A binder for this site on a bacterial polymerase nucleotidyl transferase domain-containing protein faces a chemically mixed surface. A helix exposes greasy isoleucine and valine side chains among arginines and glutamates, while nearby loops present aspartates, a proline and backbone groups.

Target sequence: MLTPEERTSLDLIRAELEALLAPRRPRLILFGSKARNEETPDSDTDVAIIVPGLDRTLRQKIIEIIVRIEVERVTPLSTLILDAEEFERLKRRERRLALDIEREGIPL

The starting design is an 80-residue minibinder with three helices: MTIAERVIAEAITAGEKILDAGSKDTHALKLVRSIVRNGIEFAILTKKPKSTLSKLRSLATRLEKRLQEAIAEAKAAANN

Modelled complex:
């Protein structure tokens, strides 16, 4: 499960992304072993960030926000930034990553 | 210096420093791995030279190996 430090970092990321993207809304989804209750002490914190209308400029801004918060709070995350249409495409092609997010993802 | 150049430079510096120190701190290794991975994506998005990408990717590979070694050592120590 998420630590209080990880939850706080993710809440801060969400808030900045919401401000950046308004009126569009990001979806932050915990996936991987922590979402499946199969985590070990060494498990990564895998978070999908699904963004409507994601382009190169927006992707750069999102990465900058994530890096800054990770460094400031010393809270390692494993983020995956996906365009909303691309996420739907990956699900249709039954790609394992998209299925993991869809089947066992926990909305944050 | 641009924000992109700063992010990439920080990733390279952090990666080299933690690897040169021989660090086995798994929390720190995970943080630096994340910074390097993000630096790679930033370098791709901003079309940095292949040499810069190659350096970042090499650091990511070395960081992953070091992290797995640190995890294995921590498990071995706990069993002794």
């Amino acid at each position: 499960m998420l630590t209080p430090e990880e939850r706080t970092s993710l809440d801060l990321i969400r808030a900045e992304l919401e401000a950046l993207l308004a009126p569009r809304r990001p979806r932050l989804i915990l996936f991987g072993s922590k979402a499946r209750n199969e985590e070990t002490p060494d498990s990564d914190t895998d978070v999908a960030i699904i963004v409507p209308g994601l382009d190169r400029t927006l992707r750069q801004k999102i990465i900058e926000i994530i890096v800054r918060i990770e460094v400031e709070r010393v809270t390692p995350l494993s983020t995956l930034i996906l365009d909303a249409e691309e996420f739907e495409r990956l699900k249709r092609r039954e790609r394992r990553l998209a299925l993991d997010i869809e089947r066992e993802g926990i909305p944050l | 210096m641009t924000i992109a150049e700063r992010v990439i430079a920080e990733a390279i510096t952090a990666g080299e420093k933690i690897l040169d120190a021989g660090s086995k701190d798994t929390h720190a290794l995970k943080l630096v791995r994340s910074i390097v991975r993000n630096g790679i994506e930033f370098a791709i998005l901003t079309k940095k030279p292949k040499s810069t990408l190659s350096k970042l990717r090499s650091l990511a590979t070395r960081l992953e190996k070091r992290l797995q070694e640190a995890i294995a050592e921590a498990k071995a120590a706990a069993n002794n």

All structures here are computer models of the two proteins together, so every binding outcome is a prediction rather than a measurement.

Is the predicted effect of E41W on the starting design's affinity positive, negative, or null? Strongly negative. The binder's Glu41, on helix 2, forms a salt bridge with the target's Arg59 and rests against its Ile63. Tryptophan touches both but cannot pair with the charge, and binder Lys30 also loses its packing against target Asp42. Trading a salt bridge for so much bulk may be the cost. Glu41 stays.

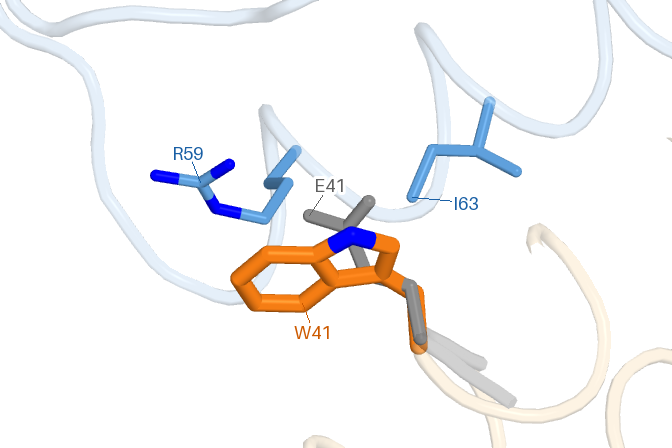
E41W beside target Arg59 and Ile63, with the old side chain gray, the new one orange and target residues blue. Here and below, any dashes link polar atoms that lie close in one sampled model; the text counts only contacts that most of the models share.

True or false: relative to the start, E10L is predicted to favor binding. True. The binder's Glu10, on helix 1, has no stable partner, whereas leucine just grazes the target's Val71. A nonpolar side chain may suit the edge of this greasy patch, though so light a contact is a thin explanation. E10L is carried forward.

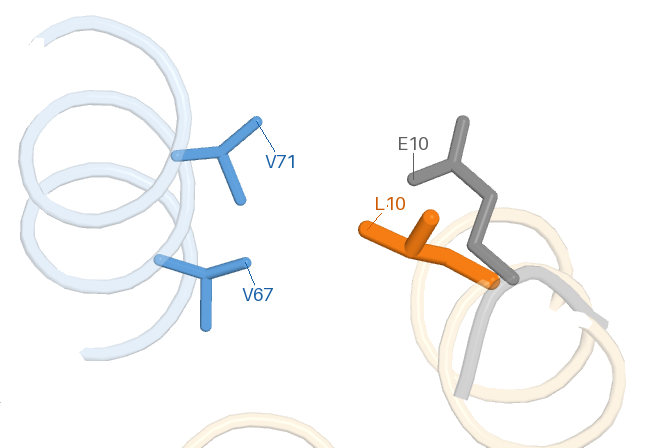
E10L with target Val67 and Val71.

Is K30Y + L31Y predicted to improve on the best design so far? No, it is a large step backward. On helix 2, binder Lys30 hydrogen-bonds to the backbone of target Asp42 and Ser43, while binder Leu31 nestles among target Glu70, Val74 and Pro76. With two tyrosines, the binder cannot be placed reliably, so the new contacts are unknown. The rings may be too large here, but neither can be blamed alone.

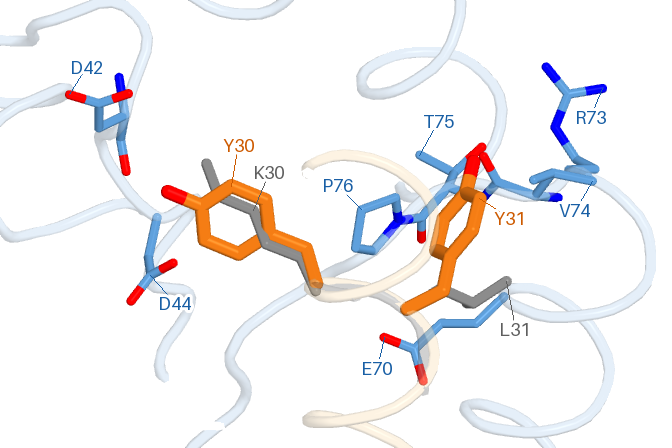
K30Y + L31Y laid onto the earlier pose, with target Asp42, Asp44, Glu70, Val74 and Pro76.

Does K30N + E41V reduce the binder's predicted affinity? Yes, it seems to fall sharply. Binder Lys30 reaches the backbone of the target's Asp42 loop, and binder Glu41 pairs with target Arg59. Their shorter, uncharged replacements hold no lasting contact, and the binder sits differently. Losing two polar anchors together may unseat helix 2, though their shares cannot be separated.

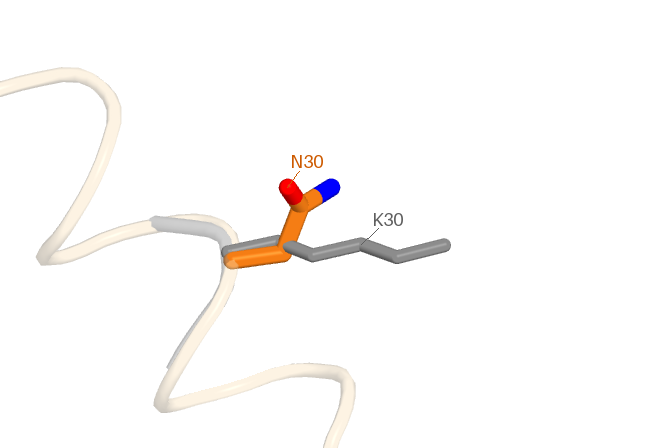
K30N, with the old binder laid onto the new pose and no target residue near enough to draw.

Is the effect of K30R on computed affinity positive, negative, or null? Essentially null. Like lysine, arginine at binder position 30 bonds to the backbone of target Asp42 and leans on target Pro76. It adds salt bridges to the target's Asp42 and Asp44 but gives up the backbone bond to its Ser43. Gains and losses may cancel, and Lys30 stays.

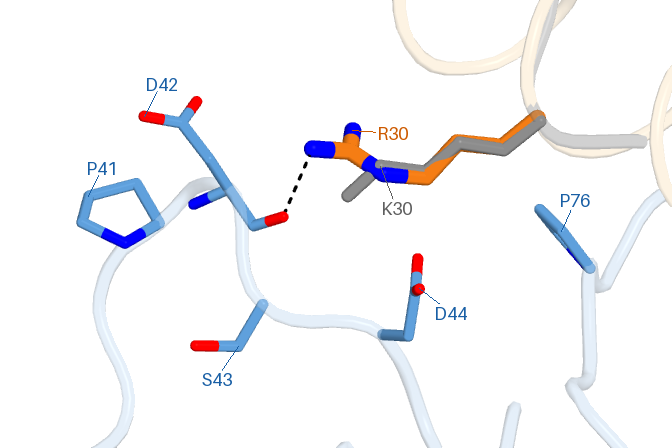
K30R with target Asp42, Ser43, Asp44 and Pro76.

True or false: relative to the best design so far, N38K would favor binding. False; predicted binding is about the same. The binder's Asn38, on helix 2, lies against target Ile63 and Val67. Lysine keeps both contacts, adds target Ile66 and forms a salt bridge with target Glu70. The cost of drawing a charge away from water may offset these additions, and the change is dropped.

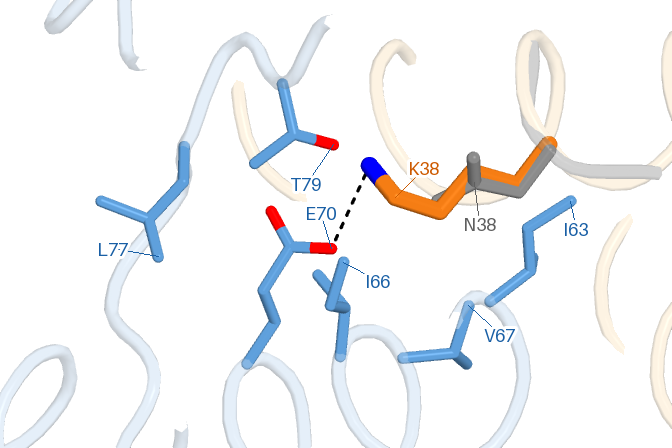
N38K among target Ile63, Ile66, Val67 and Glu70.

Is the V7I + K47D design predicted to be an improvement on the best so far? Yes, an improvement. On helix 1, binder Val7 only brushes target Val67, while isoleucine settles against target Glu64. In a binder loop, Lys47 sits near the like-charged Arg56 of the target, and aspartate turns that encounter into a salt bridge. Binder Lys75 also pairs with target Asp42. Replacing repulsion with attraction is a plausible reason, but neither change is tested alone. Both are carried forward.

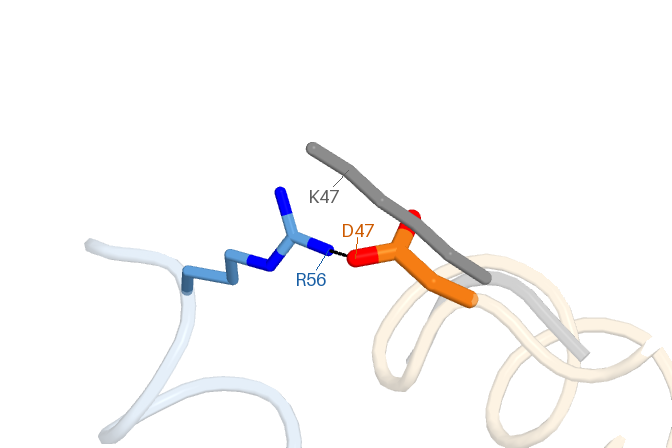
K47D beside target Arg56.

Does F42L reduce the binder's modelled affinity for the target? No, it seems to increase. The binder's Phe42, on helix 2, contacts target Gln60, Ile63 and Glu64, and leucine keeps the first two. Elsewhere, binder Ile7 gains contact with target Val67 and binder Leu45 with target Arg56, although the salt bridges from binder Glu41 and Lys75 disappear. The smaller side chain may let the helices fit together more comfortably. F42L is kept.

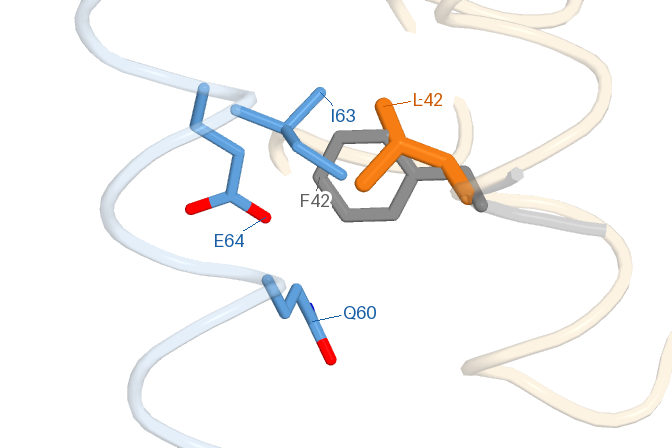
F42L with target Gln60, Ile63 and Glu64.

Is the expected effect of L45V + T61S on affinity positive, negative, or null? Roughly null. Near the end of helix 2, the binder's Val45 retains leucine's backbone hydrogen bond to target Arg56 and its contacts with target Gln60 and Arg59, but no longer packs against Arg56. Binder Thr46 picks up target Gln60 as binder Glu41 leaves target Ile63, perhaps an even trade. Position 61, on binder helix 3, has no regular contact as either residue. Neither change is kept.

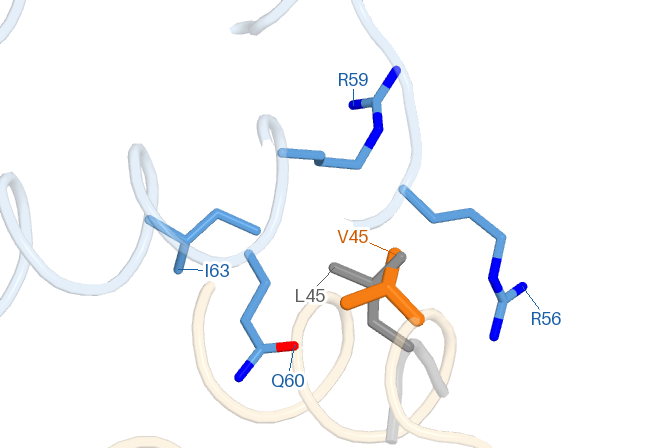
L45V with target Arg56, Arg59, Gln60 and Ile63.

True or false: I7Y is predicted to bind more tightly than the best design so far. False; binding appears unaffected. Binder Ile7 touches the target's Glu64 and Val67, whereas tyrosine touches its Val67 and Arg68. Binder Asn38 also gains a hydrogen bond to target Glu70. There seems to be room for a ring, but it largely swaps one neighbor for another. Ile7 remains.

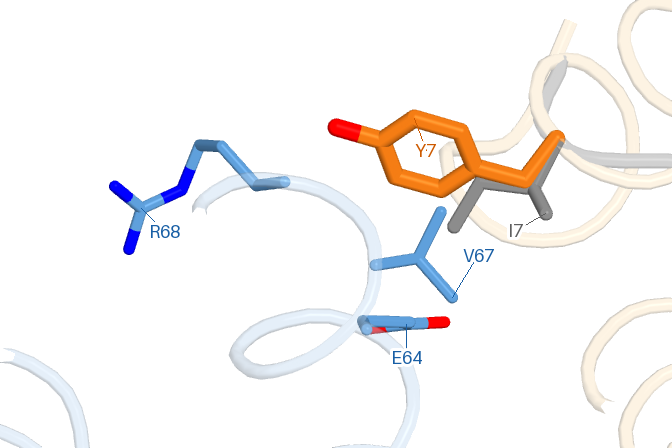
I7Y with target Glu64, Val67 and Arg68.

Would S34E be predicted to improve on the best design so far? No, the two are roughly equal. In the middle of helix 2, binder Ser34 hydrogen-bonds to target Glu70 and the backbone of target Leu77. Glutamate loses both bonds and instead lies along the target's Leu77 and Ser78. The new packing may compensate, or the bonds may be worth little more than bonds to water. Ser34 stays.

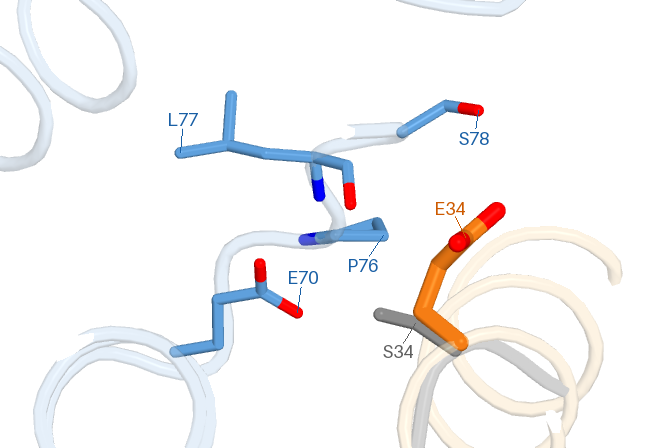
S34E with target Glu70, Pro76, Leu77 and Ser78.

Does H27F lower the computed affinity? No, it seems steady. The binder's His27, early in helix 2, hydrogen-bonds to the backbone of target Val74 and rests on target Pro76. Phenylalanine cannot make that bond but presses against both residues, so nonpolar contact may stand in for it. His27 is retained.

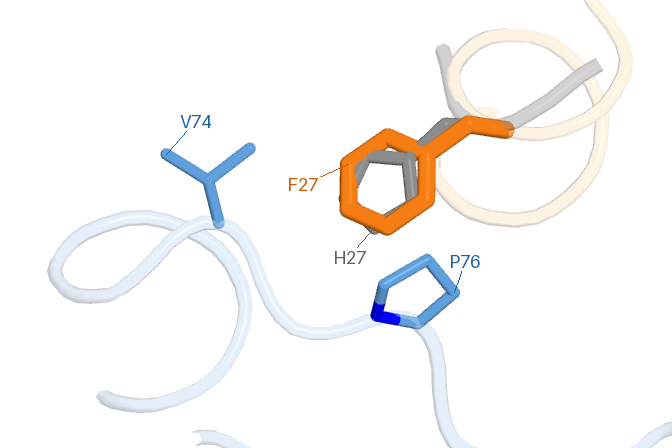
H27F beside target Val74 and Pro76.

Is the modelled effect of I71K on affinity positive, negative, or null? Close to null. On helix 3, binder Ile71 touches target Asp42. Lysine preserves the contact and bonds to that residue's backbone, while binder Thr26 also gains a hydrogen bond to it. The contacts do not explain the lack of benefit, and the change is set aside.

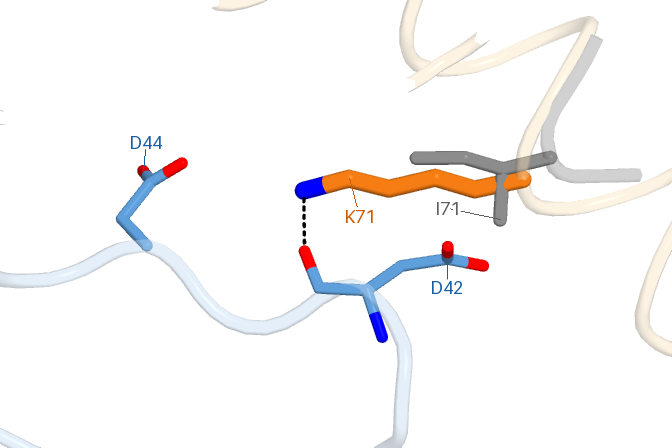
I71K with target Asp42 and Asp44.

True or false: relative to the best design so far, K30H + E41Y would favor binding. False; predicted binding hardly moves. The binder's His30 keeps lysine's contacts with the target's Asp42 backbone and Pro76, and exchanges the bond to target Ser43 for one to target Asp44. Binder Tyr41 touches target Ile63, as glutamate does. Glu41 has already lost its salt bridge in this background, which may be why a ring is tolerated here, unlike in E41W. Neither change is adopted.

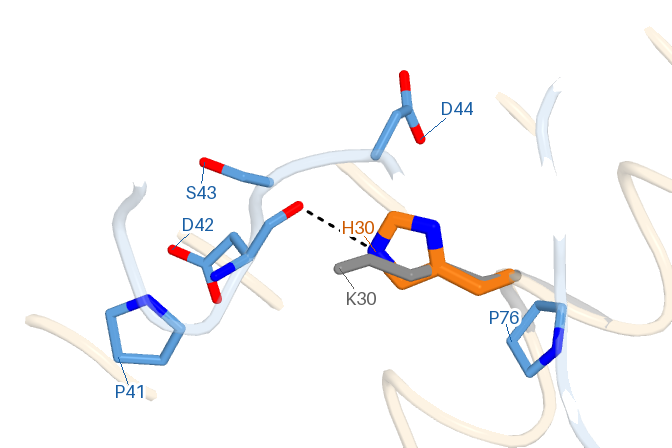
K30H with target Asp42, Ser43, Asp44 and Pro76.

Is R33K + R37Y predicted to be an improvement on the best design so far? No, it is about level. On helix 2, binder Arg33 forms a salt bridge with target Asp44, which lysine scarcely reaches. Binder Arg37 only skims target Ser78, and tyrosine finds no consistent partner. Both arginines apparently contribute little, but replacing them gains nothing, so they stay.

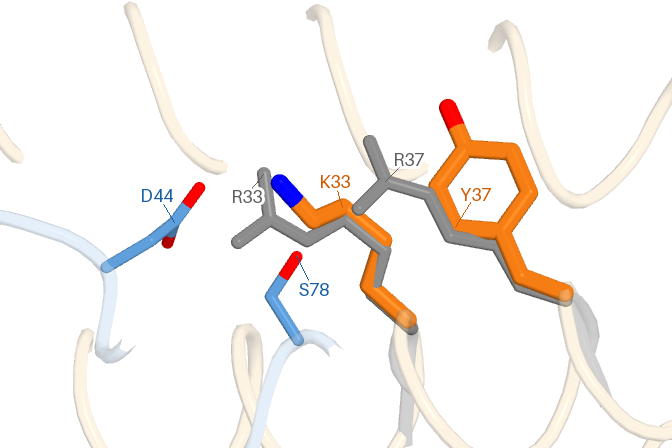
R33K + R37Y with target Asp44 and Ser78.

Does R33H reduce the binder's predicted affinity? No, it appears to hold. Histidine at binder position 33 gives up arginine's salt bridge to target Asp44 and makes no persistent contact, while binder Lys30 gains packing against target Asp42. As with the preceding design, the bridge seems dispensable, perhaps because water competes for these charges. The change is not kept.

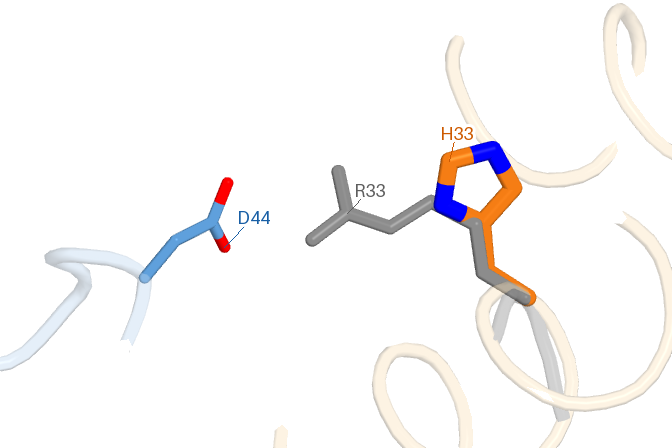
R33H beside target Asp44.

The best design overall carries V7I + E10L + F42L + K47D. It is predicted to bind far better than the start, and its interface is modelled with confidence.

Final sequence: MTIAERIIALAITAGEKILDAGSKDTHALKLVRSIVRNGIELAILTDKPKSTLSKLRSLATRLEKRLQEAIAEAKAAANN

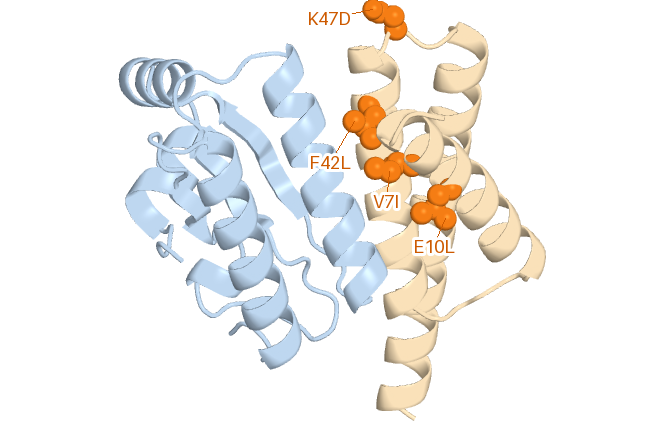
The final complex, with the target pale blue, the binder pale orange and side chains that differ from the start as orange spheres.

The predictions favor a binder whose helix 2 carries the interface, with Leu31, Ile35, Asn38, Leu42 and Leu45 covering the target from Arg56 to Pro76. Leucine is preferred to phenylalanine at binder position 42 and to glutamate at position 10. Binder Ile7 against target Val67 and binder Asp47 opposite target Arg56 are favored as a pair. Binder position 30 appears to want a hydrogen-bond donor that reaches the target's Asp42 backbone, as lysine, arginine and histidine all do.

Binder positions 27, 33, 34, 38 and 71 accept the alternatives tried, and extra polar contacts alone do not ensure a predicted gain. The changes to avoid in the binder are paired tyrosines at 30 and 31, shortening 30 and 41 together to uncharged side chains, and tryptophan in place of a salt-bridged Glu41.